The starting design is a 63-residue minibinder, a small protein meant to grip a sulfatase N-terminal domain-containing protein from Bacteroides faecalis. The target sequence shown may be only one domain of that protein. Sulfatases are enzymes that remove sulfate groups from other molecules.

Target sequence: MEELRTFLTIQGLDENTIVIFQSDNGHSTEVRTLGGGGYCGDYRGGKFSLFEGGIRVPAIVSWIGHFPEGEVRNQIAMNVDWFPTIAELCNISTGGLELDGKNLLPLIKEGTLESPHDVLHFDFEKQWAVRYGDWKLISDAIDVLPNDKNKVLEGLYFTNLKKNPSESENLKDKYPAKGQRTFNA

Starting design: FHLPKALSPERIAENLRLISERNGIPVYRAVLDDDEGRRYNTFIIDAPSGLRIILILMSRRHN

Modelled complex:
Amino acid sequence: MEELRTFLTIQGLDENTIVIFQSDNGHSTEVRTLGGGGYCGDYRGGKFSLFEGGIRVPAIVSWIGHFPEGEVRNQIAMNVDWFPTIAELCNISTGGLELDGKNLLPLIKEGTLESPHDVLHFDFEKQWAVRYGDWKLISDAIDVLPNDKNKVLEGLYFTNLKKNPSESENLKDKYPAKGQRTFNA
Amino acid sequence: FHLPKALSPERIAENLRLISERNGIPVYRAVLDDDEGRRYNTFIIDAPSGLRIILILMSRRHN
């Protein structure tokens, strides 16, 4: 961290500078403004898992004097969203590019807005997952235990991330209709 | 059904380079490493308005 802090000091951080910081190994992004705290939570899974611990990564955005400070966004976001967001900040067109990303600028400015994403799809190894709103369906989930032992949970794993962010209970048998809608999303 | 994939730092660099070429916007890249095994791919974008955007992508070698 000292090397990065030194680099940012050389670049200068003022009202003319926007900083976007993110890990590059996730599909879903938790957006935070500067000063929003570093809470990571106890999420299930890890590297190579499609449980939230394997796909949820912190991202920090800062624009002193323009963006709110000390706020956390829990709405769905993806690392590809930064392209249309940067394009909006620069007033440029991405013309002709087929991008899955959505402009995050409205959500960064106003935390009560909904995510611009309706549904997210994930694919890694033999796993796939679909997130539709608060519902998430995973096929053949890789479960990563604290000592880095991996276990494959064959079949479907269905959860509601608002009610159970730790993904500790499989709801596939309790809500088959919602599982089917999430699969079809 | 099809699942979207996250973009790697190299793909992000290529997309930013294409945006730079198509719009005449300077994009600079720096790679920083720390002694805890983290790598920071840093992109500096100088918008025509004079606004500077710094995109920092962290990768982990042992997590």
């Amino acid at each position: 961290m000292e090397e990065l802090r030194t680099f940012l000091t050389i670049q200068g951080l003022d009202e003319n500078t926007i900083v976007i910081f993110q890990s590059d190994n996730g599909h879903s992004t938790e957006v935070r403004t500067l000063g929003g705290g570093g809470y990571c939570g106890d999420y299930r899974g890890g590297k190579f898992s499609l449980f939230e611990g394997g796909i949820r990564v912190p991202a920090i955005v800062s624009w002193i004097g323009h963006f709110p400070e000390g706020e956390v966004r829990n709405q769905i976001a993806m690392n590809v969203d930064w392209f249309p967001t940067i394009a909006e900040l620069c007033n440029i067109s991405t013309g002709g590019l087929e991008l899955d990303g959505k402009n995050l600028l409205p959500l960064i400015k106003e935390g009560t807005l909904e995510s611009p994403h309706d549904v997210l799809h994930f694919d890694f190894e033999k796993q796939w997952a679909v997130r539709y709103g608060d519902w998430k369906l995973i096929s053949d989930a890789i479960d990563v235990l604290p000592n880095d032992k991996n276990k494959v949970l064959e079949g479907l794993y269905f959860t509601n991330l608002k009610k159970n962010p730790s993904e500790s209970e499989n709801l596939k048998d309790k809500y088959p209709a919602k599982g089917q809608r999430t699969f079809n999303a | 059904f099809h699942l979207p994939k996250a973009l790697s730092p190299e793909r992000i660099a290529e997309n930013l380079r294409l945006i730079s070429e198509r719009n005449g916007i300077p994009v600079y890249r720096a790679v920083l490493d720390d002694d805890e095994g983290r790598r920071y791919n840093t992109f500096i974008i100088d918008a025509p308005s004079g606004l500077r955007i710094i995109l920092i992508l962290m990768s982990r070698r042992h997590n």

The binder has an opening loop, one helix and three strands. Its third strand, roughly G50 to M58, lines up beside the target strand that runs from T17 to Q22, and backbone hydrogen bonds join the two. Around that seam, I53, I54, L55 and I56 press into greasy target residues such as I18, L8, I20 and F21. The helix lays I12, N15 and L16 against the target's F83, while N23 and I25 rest on I92. The opening loop, with F1, L3, P4 and L7, reaches H121, M78 and V80.

Every structure and every binding result here is a computer prediction, and nothing was measured in a laboratory. Whether any of these designs really binds is unknown. Each trial below starts from the best design so far, and its changes are kept only if the prediction improves.

## Trial 1: L7I and L51T

Where does the variant with L7I and L51T land relative to the best design so far? On par with it, by prediction, so neither change is kept. In the opening loop, L7 touches the target's V80 and F83; I7 touches N79 and V80 instead. On strand 3, L51 sits against N16 and W63, while T51 keeps W63 and swaps N16 for I18. Both positions still have neighbors after the change, which may be why little moves.

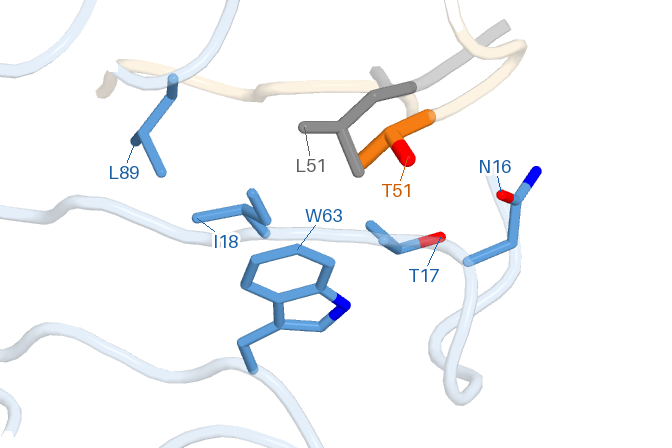
Close-up of L51T, with the old side chain in gray, the new one in orange and target residues N16, I18 and W63 among those in blue. In every panel, a dashed line is a polar contact in that particular model; the text counts only contacts that most of the models share.

## Trial 2: L51N

Does L51N, made alone, reduce binding to the target? No, predicted binding holds, and the best design so far stays as it is. L51 touches the target's N16 and W63. The smaller, polar N51 keeps N16 but loses W63, and P48 nearby picks up a contact with C90. This edge of strand 3 seems to tolerate a polar side chain, perhaps because L51 contributes little there.

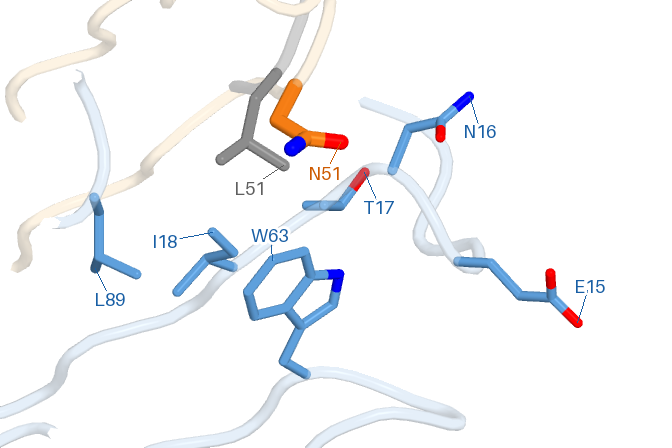
Close-up of L51N beside target residues N16 and W63.

## Trial 3: P4W and L32I

Should you expect P4W and L32I together to boost binding? No, expect no change; the prediction is about level, and the starting design remains the best so far. The contacts change a great deal, though. P4 touches the target's M78 and H121. W4 settles among E52, I55, L120, F122, R131 and K136, with a hydrogen bond to E52 and backbone hydrogen bonds to A77 and N79. On strand 1, I32 keeps L4 and F7 and adds E3. Elsewhere, L3 lets go of H121 and P9 of D24, losses that may offset the new contacts.

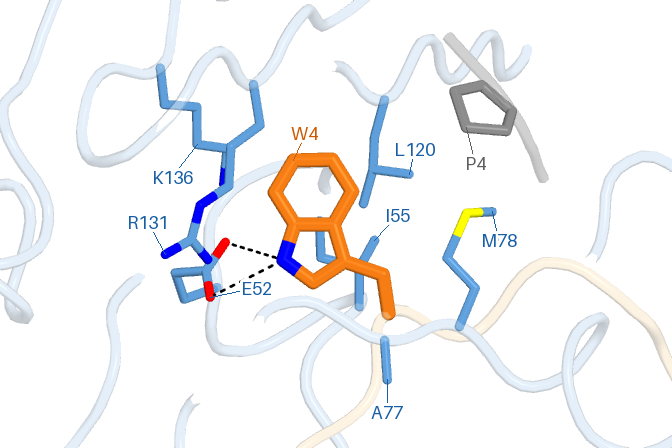
Close-up of P4W near target residues E52, I55, L120, R131 and K136, with the old binder laid onto the new pose.

## Trial 4: A6Y, N23E and N63W

Do A6Y, N23E and N63W together leave the target bound more firmly than the best design so far does? No, just as firmly, according to the prediction, so the three changes are dropped. In the opening loop, A6 touches the target's H27, while the larger Y6 turns up against N79. At the end of the helix, E23 stays on I92, as N23 does. Residue 63, at the tail, has no steady contact before or after. L3 and P4 lose H121 and P4 also loses M78, while I19 gains F83 and L55 gains I86. Gains and losses may simply cancel.

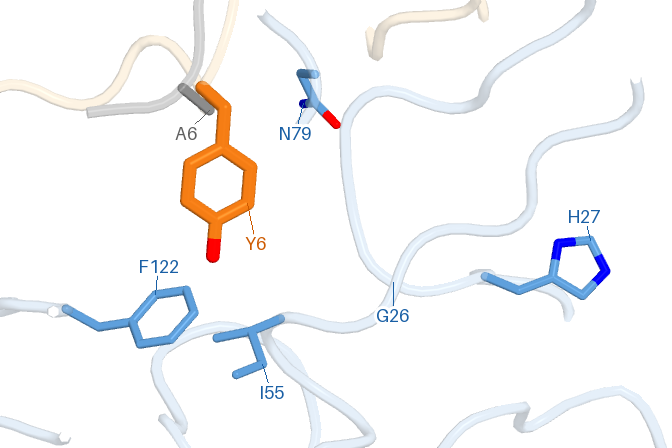
Close-up of A6Y near target residues H27 and N79.

## Trial 5: P9R

Does the P9R variant gain or lose affinity for the target? Neither; its predicted affinity is about unchanged, and P9 stays. At the start of the helix, P9 touches the target's D24. R9 forms a salt bridge with that same residue, as opposite charges can. Meanwhile P4 loses H121, and L7 and I12 both lose F83, though I19 gains F83 and L55 gains I86. The new charge pair may be paid for by the greasy contacts that slip away.

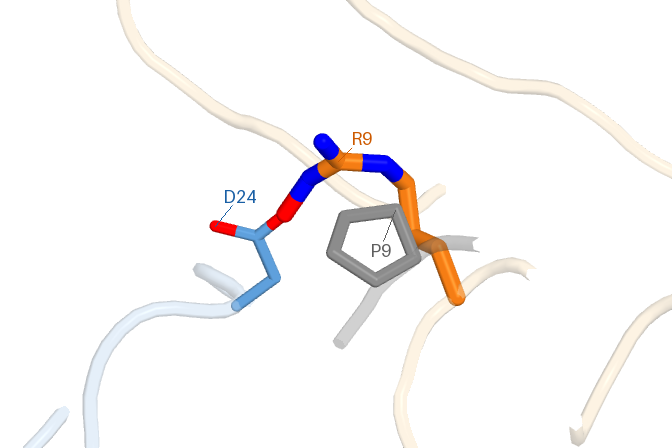
Close-up of P9R facing target residue D24.

## Trial 6: G50D

Which direction does binding move with G50D? Nowhere much; the prediction stays flat, and G50 is kept. At the start of strand 3, the backbone of G50 hydrogen-bonds to the target's N16. D50 has only a marginal contact there. Close by, R52 gains a hydrogen bond to the backbone of Q11, which may help make up for the loss. Further off, I19 gains F83, while L7 and I12 lose it and P9 loses D24.

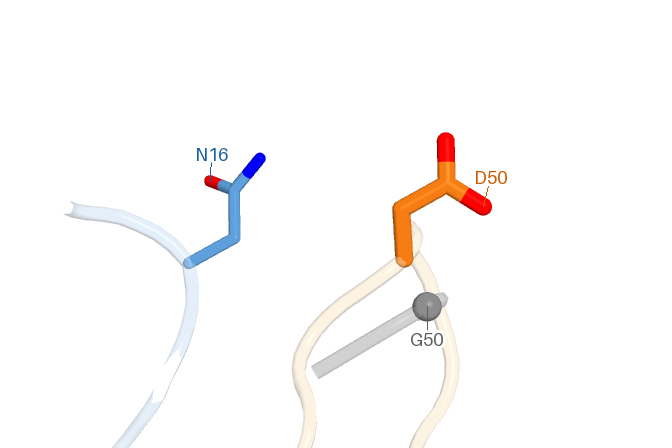
Close-up of G50D next to target residue N16.

## Trial 7: I25K

Where does the I25K variant land relative to the best design so far? Well above it: the predicted gain is large, and K25 is carried forward. The local contacts don't explain this. In the loop after the helix, I25 rests on the target's I92, whereas K25 has no steady contact at all. What does change is how the binder sits. F1 now touches L34 and I60, and P4 leaves M78 and H121 for F21, while L3 loses H121. The gain may come from that shift, but the contacts alone can't confirm it.

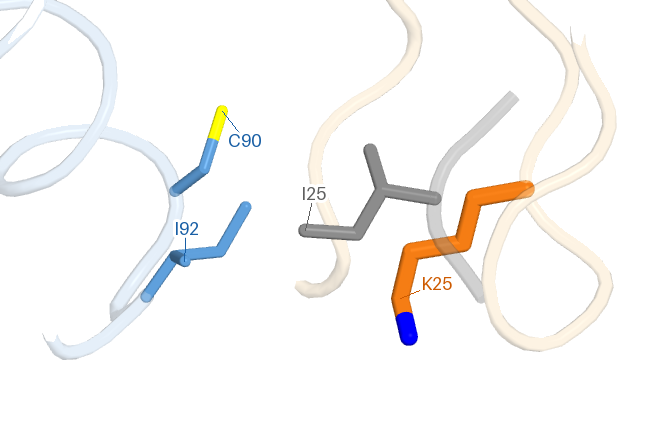
Close-up of I25K near target residues C90 and I92.

## Trial 8: S8T, K25I and T42I

Do S8T, K25I and T42I together reduce binding to the target? No, they are predicted to increase it, and all three are carried forward. Position 25 is back to its original isoleucine, and I25 again packs against the target's I92, where K25 had no steady contact. Residue 8, in the opening loop, and residue 42, on strand 2, have no steady contact either before or after. Greasy I25 beside greasy I92 is a sensible match, but the previous trial improved without it, and the three changes can't be separated here.

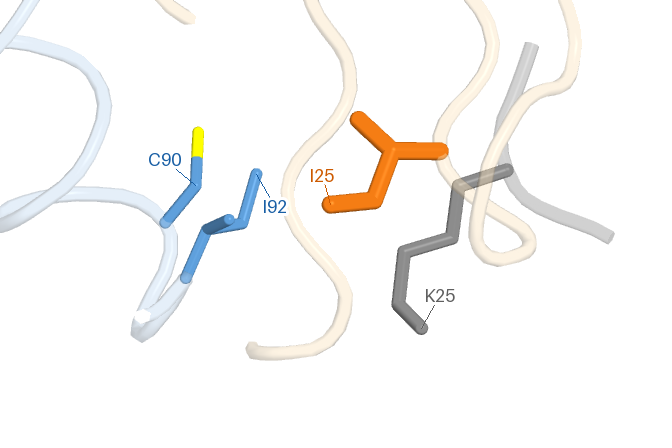
Close-up of K25I near target residues C90 and I92.

## Trial 9: F1L and H2R

Should you expect F1L with H2R to boost binding? No, expect about the same; the prediction barely moves, and both changes are dropped. At the tip of the opening loop, F1 touches the target's F21 and I60. L1 keeps I60 and trades F21 for V19. Neither H2 nor R2 makes a steady contact. Leucine is greasy like phenylalanine, so it may serve about as well in these surroundings.

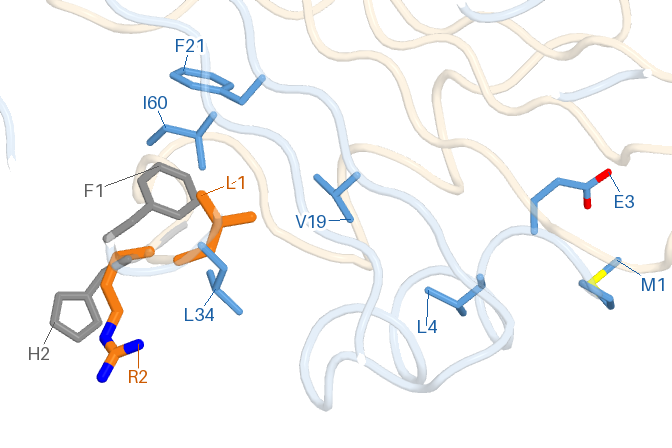
Close-up of F1L and H2R near target residues V19, F21 and I60.

## Trial 10: I53M

Does I53M leave the target bound more firmly than the best design so far does? No, less firmly, by prediction, so I53 stays. In the middle of strand 3, I53 packs against the target's I18, I86 and L89. M53 keeps all three and adds I20 and C90, and I45 next door also gains C90. The contact list grows while the predicted binding falls, so the contacts don't explain the result. They do show that more neighbors need not mean a better fit.

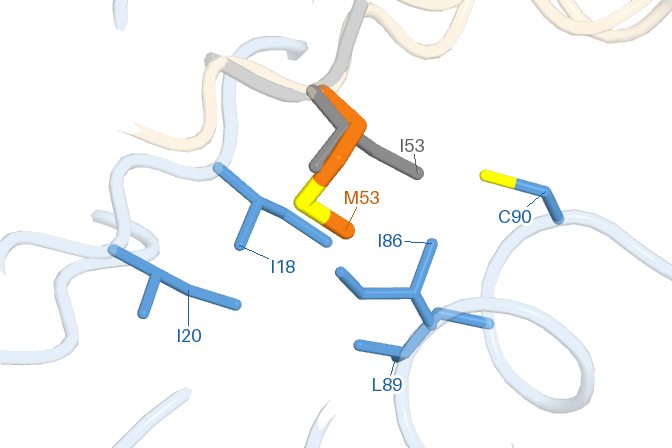
Close-up of I53M among target residues I18, I20, I86, L89 and C90.

## Trial 11: F1L, I25H and L55A

Does the variant with F1L, I25H and L55A gain or lose affinity for the target? It is predicted to lose affinity, and none of the three is kept. L1 again touches the target's V19 and I60, and H25 stays on I92. On strand 3, L55 packs against I20 and I86, but the much smaller A55 hardly reaches them. M58 also loses F21. F1L came through trial 9 without a drop, so I25H or L55A looks more suspect. The lost bulk at 55 is a plausible reason, not an isolated one.

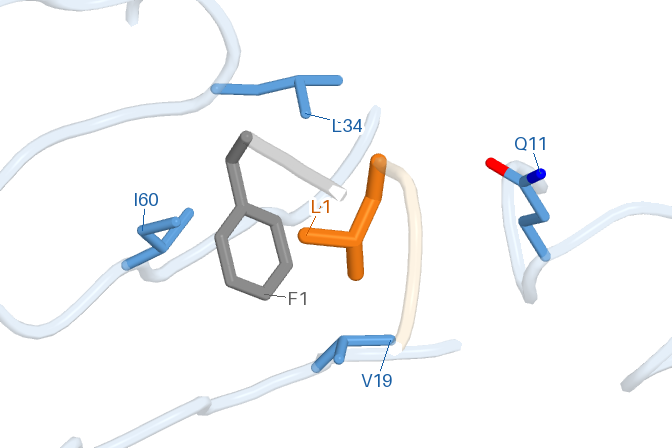
Close-up of F1L near target residues V19 and I60, with the old binder laid onto the new pose.

## Trial 12: H2V, L3F and M58L

Which direction does binding move with H2V, L3F and M58L? Downward, and by a lot, in the prediction, so all three are dropped. V2 gains the target's R56. L3 has only a slight contact with F21, whereas F3 packs among A59, A77, M78, N79, W82 and L104 and forms a backbone hydrogen bond with V57. L58 keeps M58's contacts with F21 and S23 and its backbone bonds. The binder shifts, F1 loses F21 and I60, and P4 swaps F21 for M78. With so many new contacts, the list doesn't explain the fall, nor does it show which change is to blame.

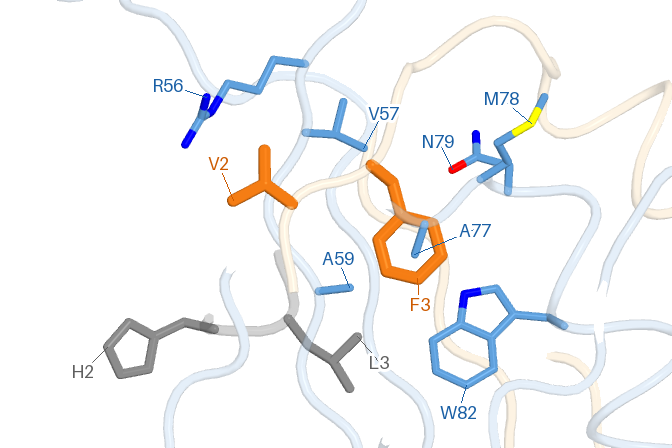
Close-up of L3F and H2V near target residues R56, V57, A59, M78 and W82, with the old binder laid onto the new pose.

## Trial 13: F1N and I12M

Where does the variant with F1N and I12M land relative to the best design so far? Above it, by prediction, and both changes are carried forward. F1 touches the target's F21 and I60, while N1 only grazes H121 and D123. On the helix, I12 has no steady contact, but M12 packs against W82 and F83. The binder shifts again: L3 gains H27, F122 and D123, and P4 leaves F21. Greasy M12 beside two aromatic residues may well help, though F1N and the shift came along with it.

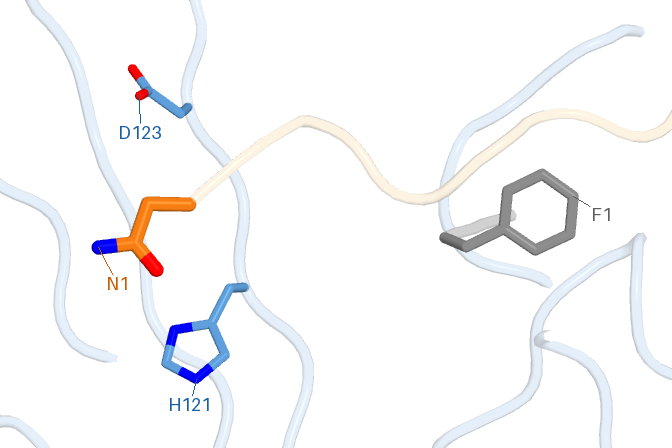
Close-up of F1N near target residues H121 and D123, with the old binder laid onto the new pose.

## Trial 14: I25L

Does I25L, made alone, reduce binding to the target? No, predicted binding holds, and I25 stays. Both I25 and L25 pack against the target's I92. The two side chains are equally greasy and the same size, differing only in where they branch, which probably explains why so little changes.

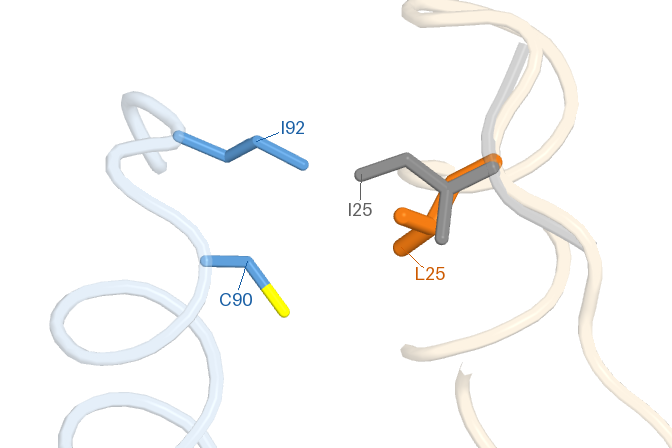
Close-up of I25L near target residues C90 and I92.

## Trial 15: L7F and L57I

Should you expect L7F and L57I together to boost binding? No, expect a decline; the prediction is worse, and both changes are dropped. In the best design so far, L7 packs against the target's N79 and V80, and its backbone hydrogen-bonds to N79. The bulkier F7 of the binder gives all that up and packs on the target's own F7. On strand 3, L57 touches Q22, while I57 touches D24. L3 also loses D123 and F124. Losing L7's place may be part of the cause, but L57I isn't ruled out.

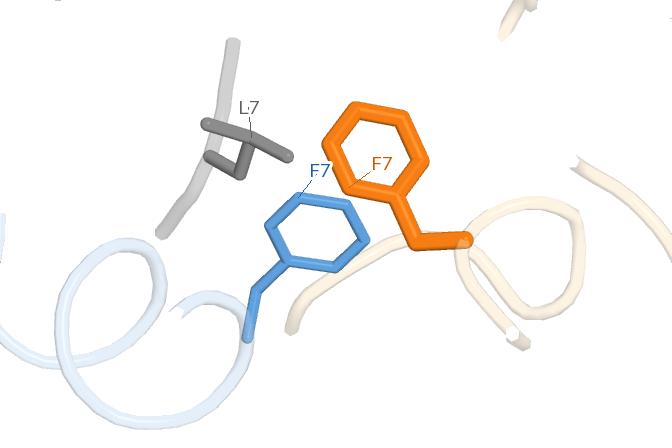
Close-up of L7F near the target's own F7, with the old binder laid onto the new pose.

## Trial 16: L16K and L51W

Do L16K and L51W together leave the target bound more firmly than the best design so far does? No, far less firmly, by prediction, and neither is kept. On the helix, L16 packs against the target's F83, but K16 has no steady contact. On strand 3, W51 keeps N16 and W63 and adds I18. The binder shifts, L3 loses H27, F122 and D123, and L7 picks up F7. Swapping a greasy side chain for a charged one beside F83 is a likely cause, though L51W may share the blame.

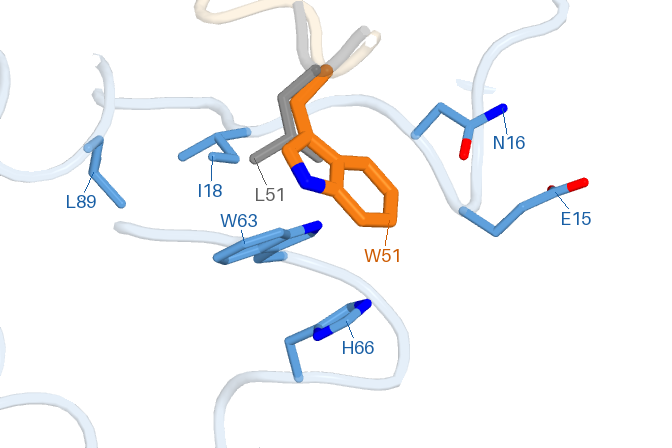
Close-up of L51W among target residues N16, I18 and W63.

## Where the design ends up

The best design overall is the one from trial 13. It differs from the start by F1N, S8T, I12M and T42I, and it is predicted to bind far better.

Final design: NHLPKALTPERMAENLRLISERNGIPVYRAVLDDDEGRRYNIFIIDAPSGLRIILILMSRRHN

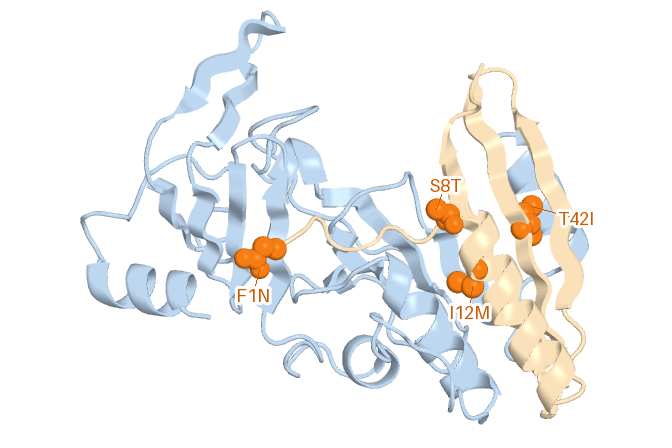
The whole final complex, with the target in pale blue, the binder in pale orange and the side chains that differ from the start as orange spheres.

## What this target wants from a binder

The predictions favor a binder strand laid beside the target's T17 to Q22 strand, with greasy side chains at 53 to 56 and at 58. Isoleucine suits position 53, since methionine alone does worse. Keep bulk at 55, because alanine appears in a losing trio. Position 51 is more forgiving: asparagine alone costs little, and threonine did no harm in a pair, but tryptophan appears in a trial that falls sharply.

On the helix, the target's F83 calls for greasy partners. L16 and I19 fill that role, and M12 joins them in a winning pair. A lysine at 16 looks risky, although it was never tried alone. At 25, isoleucine and leucine serve equally well against I92. Lysine there came with a large gain from the starting design, so contact with I92 is not the whole story.

In the opening loop, leucine suits 3 and 7, while phenylalanine at either appears only in losing combinations. Position 1 accepts leucine, and asparagine there is part of a winning pair.

Above all, don't judge a change by how many contacts it adds. P4W, I53M and L3F all gained neighbors, yet none of their trials improved the predicted binding. The salt bridge from P9R brought no clear gain either. What the predictions favor is a greasy, well-fitted seam, with the rest of the binder free to settle around it.